Mutating a minibinder against HypA

A surface that mixes helices, a strand and loops poses several chemical problems at once: backbone groups need hydrogen-bond partners, hydrophobic side chains need cover, and the charges among them need water or a counter-charge. Here that surface belonged to the hydrogenase maturation factor HypA from Bacillota, and the partner was a 77-residue minibinder. All the structures and binding outcomes described were computed, not measured.

The target sequence: MHELSLMQGVVNLLRKSASENNVKRITKVLLVVGEMTMAVPDALQFAFESFKEEELFRDAVLEIRMEPVRGECRDCHRSFDIKDFVFLCPFCSGPNVKVASGRDLYIDYYEGD

The starting binder: RRFWFIFRMHLGRQDKGLIYRRVKRRMRRSVRRRLGDGEDSEELIEALEESLDEIFKEWDKDDGVIIVEIEVEVDDD

The predicted pose of the binder on its target:
């Protein structure tokens, strides 16, 4: 499952960081999810629940912020929202567009003790 | 105690093939919804798929740098 695979990566990073910083219990994780990952928030939440059997995550709350896809035209350098991954510049009508944001998945921060 | 912990991780590239297929499917559906089924929509779809191919090819060249910034805020106990 796509979302379970993504969550495994998130959890691995959290475990590594918690170990390095002597954090025994994580209470909150803020995950930023780019729309281009195609990850469904409810599925990510469901996947996260499977890791709560582990002491580190037992009390953790996962918060998810979706990040929309934005493009930047390589010809006119303007930025704009990309809908349904149709990478066309609305000013130049051409397809010479790069992804400016909304591509990545990352942990914004976590809280713990 | 509170920890602030900032990562950047390009996890999407682990499932790039799946993402690529799903992105193309949503794009095709959107174009056909707007322009209908026909030669005009299929020509636009083909051009957009070429653009998407380049975007995903550039993702392979961008080695996603995991930037780890740790900000620690500790409440007094």

The starting binder could not be placed reliably on HypA. Each trial made one mutation in the working design, meaning the best binder up to that point, and was judged against it.

Trial 1, S30F, was predicted to diminish binding. It replaced a small polar side chain in the binder's first helix with an aromatic ring. Neither version had a dependable pose, so no contact could explain the loss.

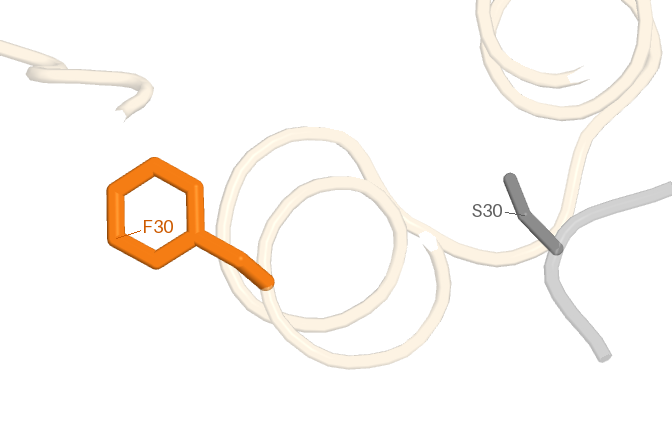
S30F, with the old binder laid onto the new pose, the old side chain gray and the new one orange; target residues, blue in close-ups, are too distant to be drawn. Each close-up shows one of several predicted models, with close polar atoms joined by dashes; the text follows the consensus of the predictions, so the two can differ.

In trial 2, M9F was predicted to be neutral. A flexible hydrophobic side chain in a binder loop became a stiffer aromatic one, but the binder's placement remained uncertain, and methionine stayed.

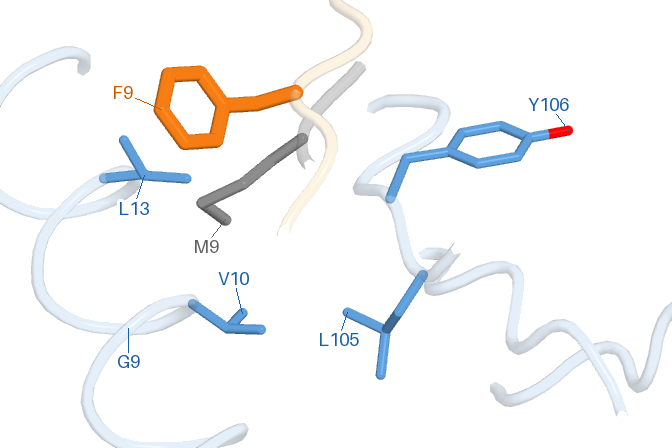
M9F with target residues G9, V10, L13, L105 and Y106.

With F3L in trial 3, computed binding went up. The binder now had a credible pose, in which L3, on its first strand, lay against target N21 and Y110 and made a main-chain hydrogen bond with Y110. Leucine may have fitted where the ring was awkward, letting the two backbones pair, though there was no trustworthy earlier pose for comparison. F3L entered the working design.

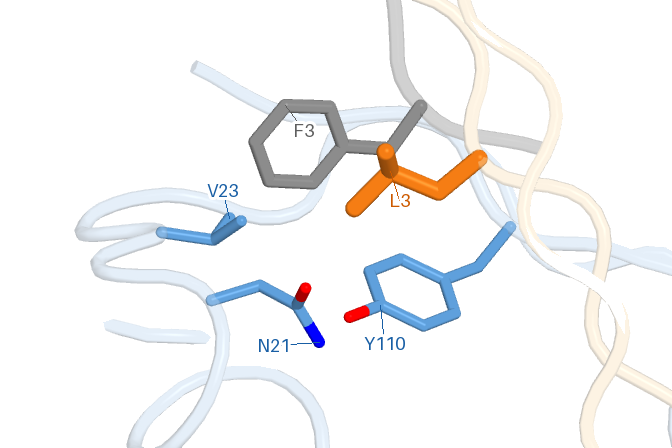
F3L with target residues N21, V23 and Y110.

Trial 4, F5M, was computed to be favorable. In the loop just after the binder's first strand, phenylalanine had rested against target Y110. Methionine kept that contact, reached target S17 and I107, and formed a main-chain hydrogen bond with target D108. Its flexible chain probably settled more easily between HypA's helix and strand, outweighing a new approach of binder R2 to the similarly charged target K28. The mutation was carried forward.

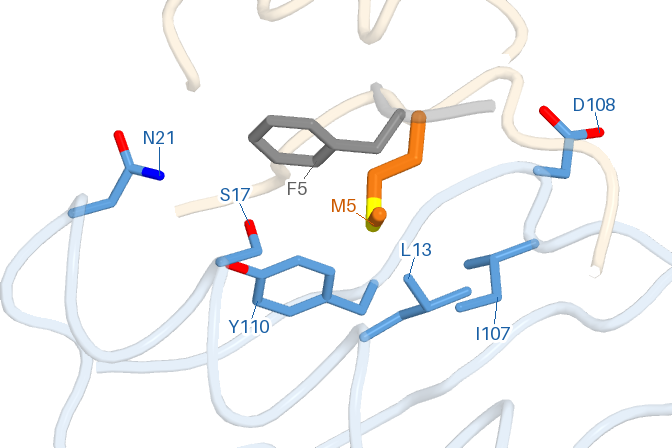
F5M with target residues L13, S17, N21, I107, D108 and Y110.

In trial 5, W59L was expected to hurt binding. On the binder's second helix, both residues contacted target R103, and binder W4 gained a contact with target D108. An indole offers arginine a broad face for stacking and cation–π interaction, which leucine presumably could not replace. Tryptophan stayed.

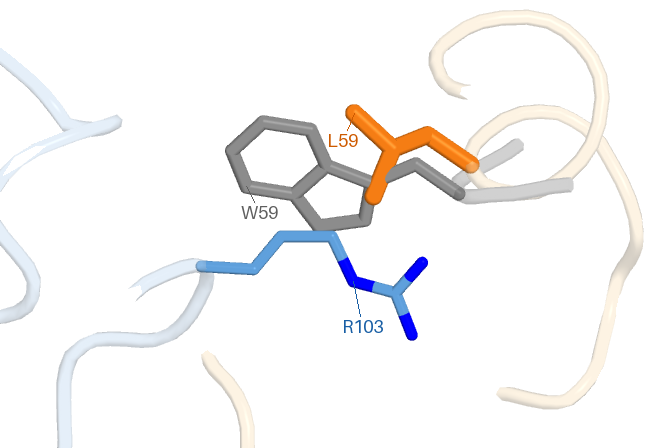
W59L beside target R103.

A47V, in trial 6, was computed to be unfavorable. Alanine on the second helix had only grazed target P95, whereas valine pressed against it. Binder Q14 gained a hydrogen bond to target S5, and binder R33 a salt bridge with target D84. However, binder R1 lost its hydrogen bonds to the backbone of target N21 and G112, suggesting that the extra bulk shifted the binder at the first strand's expense.

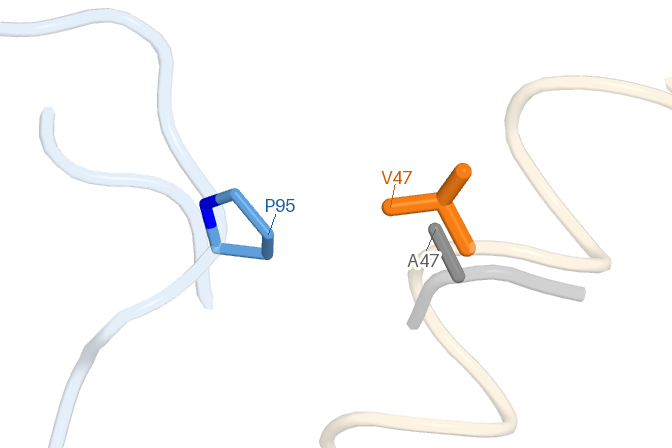
A47V beside target P95.

Trial 7, F7Y, left computed binding about the same. Either ring at this loop position lay against target L13, so the added hydroxyl apparently contributed little. The working design kept phenylalanine.

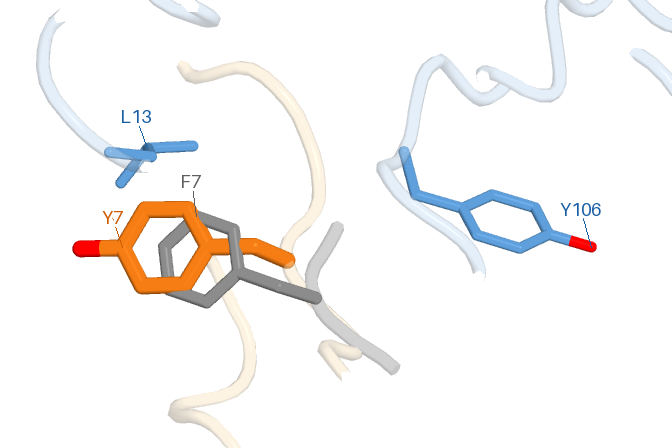
F7Y with target residues L13 and Y106.

With I55V in trial 8, computed binding went down. Isoleucine on the second helix sat against target F87 and V99. Valine retained both and also touched target M36, while binder R33 gained a salt bridge with target D84. These contacts did not explain the decline; perhaps the smaller side chain filled the hydrophobic patch less well.

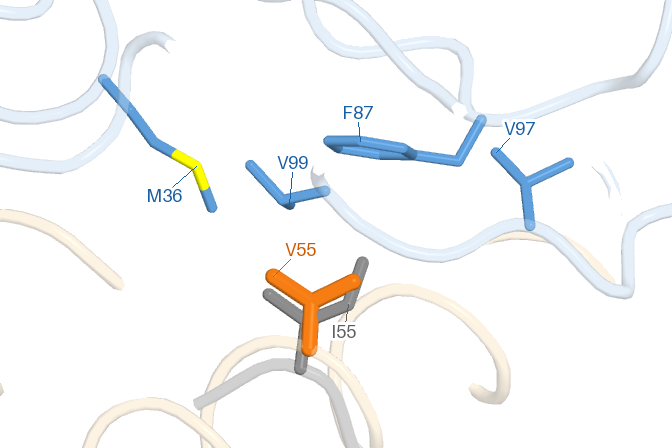
I55V with target residues M36, F87, V97 and V99.

Trial 9, R8P, was predicted to be deleterious. This loop arginine had lain against target D104, whereas proline only brushed target L105 and Y106. Removing a positive charge beside an aspartate was a likely cost, and proline's constrained backbone may have added to it.

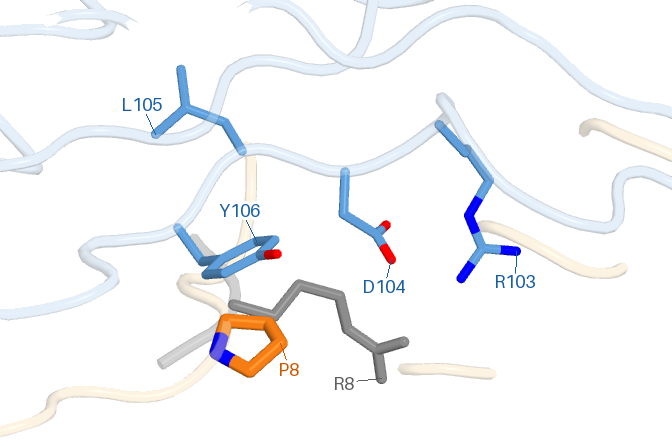
R8P with target residues R103, D104, L105 and Y106.

In trial 10, I55F was predicted to diminish binding sharply. Where isoleucine had met target F87 and V99, phenylalanine left the binder without a reliable pose. Given the valine result, this patch seemed to need a particular size of side chain as well as hydrophobicity.

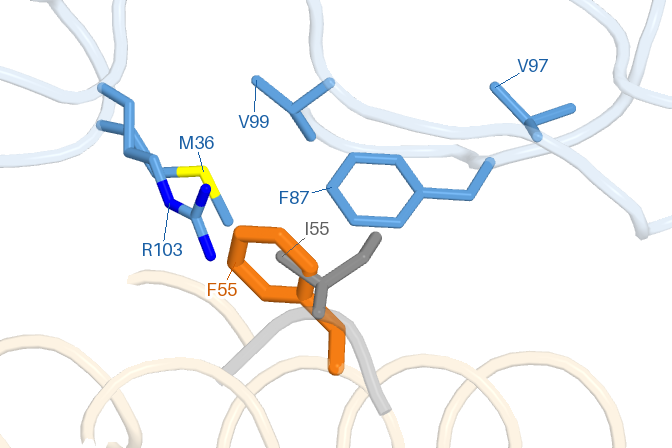
I55F with target residues M36, F87, V97, V99 and R103.

R2K, in trial 11, was expected to hurt. Arginine on the first strand had lain along target Y109 and formed a salt bridge with target E111; lysine merely skimmed target E111 and G112. Binder R1 also lost its hydrogen bonds to target N21 and G112, and binder L3 its bond to target Y110. Since the charge was unchanged, arginine's reach and flat guanidinium group probably helped hold the strand in place.

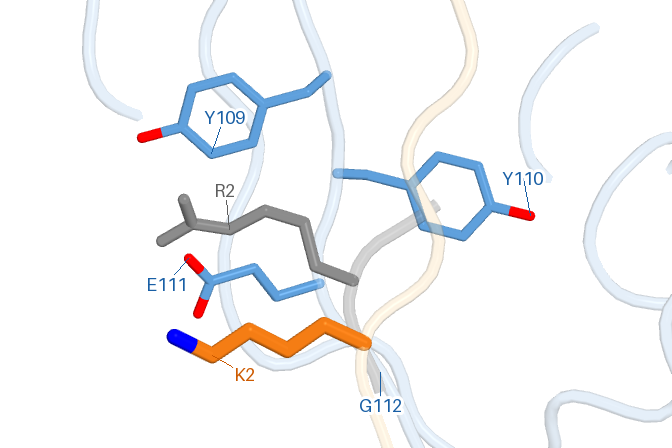
R2K with target residues Y109, Y110, E111 and G112.

Trial 12, I55M, was computed to be unfavorable. Methionine still met target F87 and V99, and the binder gained contacts elsewhere with target L105, M36 and M38. But binder R1 lost its hydrogen bond to target G112, and binder R2 came away from target Y109. With smaller, aromatic and flexible replacements all disfavored, isoleucine's particular shape appeared to matter.

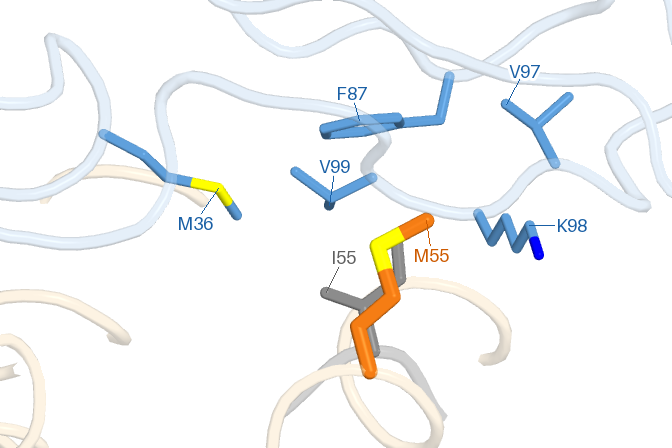
I55M with target residues M36, F87, V97, K98 and V99.

With L11N in trial 13, computed binding went down steeply. This loop leucine had made only glancing contact with target L6, yet with asparagine the binder could no longer be placed with confidence. So light a contact hardly explained the loss, and the leucine may instead have supported the binder's own structure.

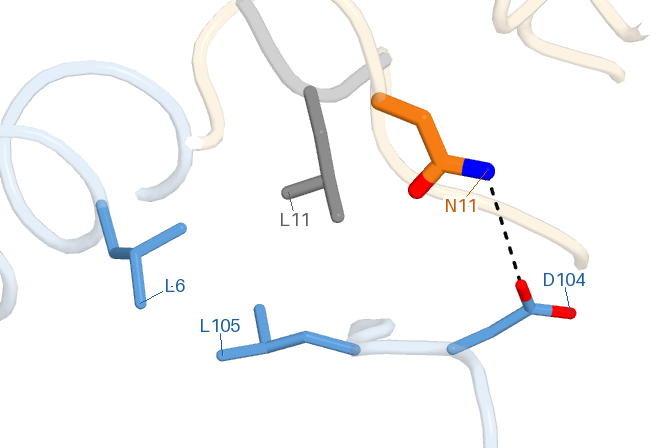
L11N with target residues L6, D104 and L105.

In trial 14, L18K was predicted to be deleterious. Leucine on the first helix had leaned on target H2, while lysine found no lasting partner, and binder D15 lost its hydrogen bond to target S5. A charged side chain that prefers water probably loosened the hold on HypA's N-terminal helix.

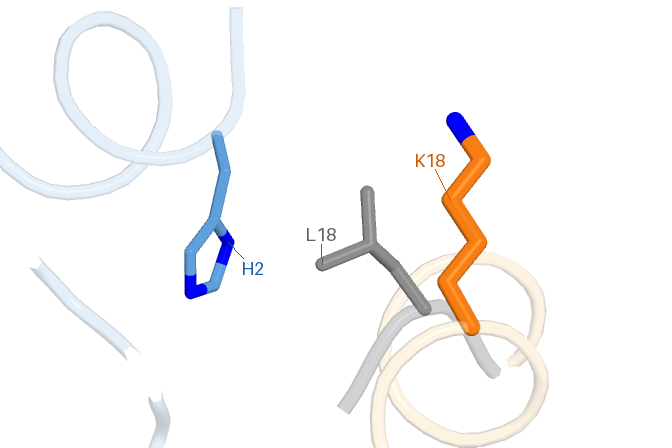
L18K beside target H2.

L48I, in trial 15, was predicted to diminish binding. Leucine on the second helix had spanned target F87 and L88, but isoleucine reached only L88. Hydrogen bonds from binder R1 to target N21 and from binder D15 to target S5 also disappeared. Branching closer to the backbone seemed to spoil the fit despite the unchanged volume.

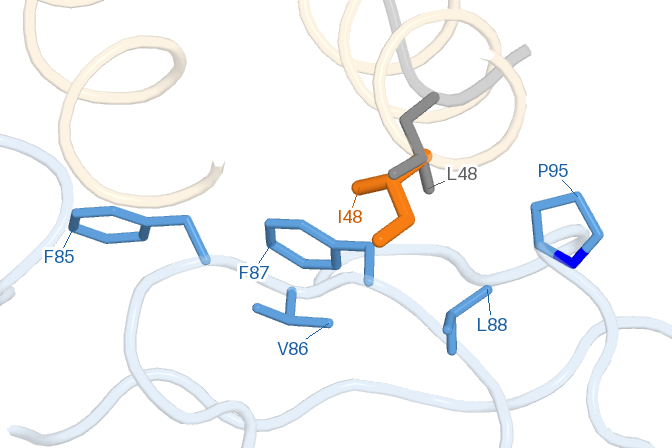
L48I with target residues F85, V86, F87, L88 and P95.

Trial 16, V68P, was predicted to boost binding greatly. Neither residue at this loop position made a persistent contact with HypA. Elsewhere, binder R2 gained a hydrogen bond to target Y109, binder W4 met target D108, and binder M5 reached target L13, while binder L44 left target L88. The effect was presumably indirect, with proline restricting the loop to a shape that presented the first strand better. V68P joined the working design.

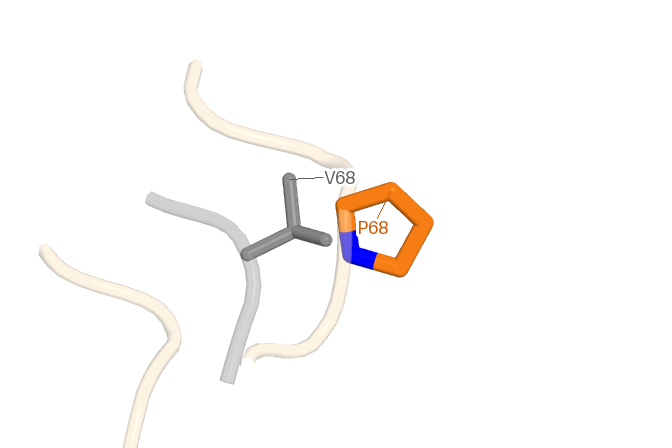
V68P, with no target residue near enough to be drawn.

Trial 17 applied W59L to this new working design, and it was computed to be strongly unfavorable. Tryptophan here contacted both target M36 and R103, and leucine kept only R103. Contacts appeared elsewhere with target T37, V86 and L88, but binder R2 lost its hydrogen bond to target Y109, and binder L18 and S51 lost their packing against target H2 and P95, respectively. The penalty may have exceeded that in trial 5 because the indole now covered more of the target.

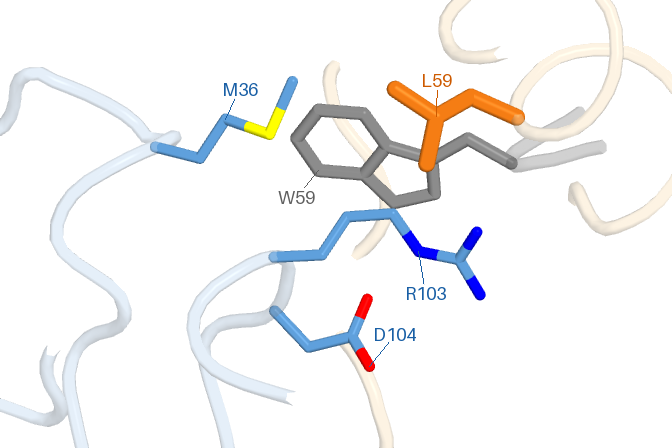
W59L with target residues M36, R103 and D104.

The best design overall carried F3L, F5M and V68P. It had a confidently modelled interface and was predicted to bind far better than the starting binder.

Its sequence: RRLWMIFRMHLGRQDKGLIYRRVKRRMRRSVRRRLGDGEDSEELIEALEESLDEIFKEWDKDDGVIIPEIEVEVDDD

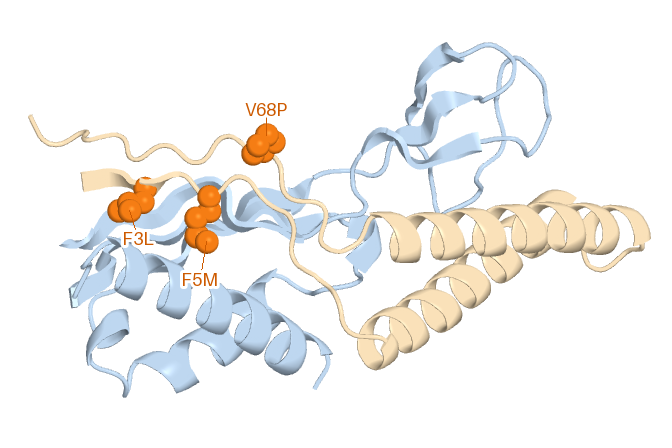
The whole final complex, with the target pale blue, the binder pale orange and the side chains that differ from the start shown as orange spheres.

Taken together, the predictions favored a binder whose N-terminal segment paired its backbone with HypA, through binder residues 1, 3, 5 and 9 and target G112, Y110, D108 and L105, respectively. Along that segment they preferred arginine at position 2 for target Y109 and E111, leucine at 3 and methionine at 5 over phenylalanine, and arginine at 8 beside target D104. Position 7 accepted either phenylalanine or tyrosine.

On the binder's helices, they favored closely fitted hydrophobic side chains: leucine at 18 against target H2, leucine at 48 and isoleucine at 55 around target F87, and tryptophan at 59 across target M36 and R103. In the loops, leucine at 11 and proline at 68 were preferred despite little or no target contact. The changes to avoid, by these predictions, were above all phenylalanine at 55, asparagine at 11 and leucine at 59, followed by added bulk at 30 or 47, proline at 8 and lysine at 18. Even conservative swaps at 2, 48 and 55 lowered computed binding, so this site appeared to ask for the shape of a side chain as well as its chemical class.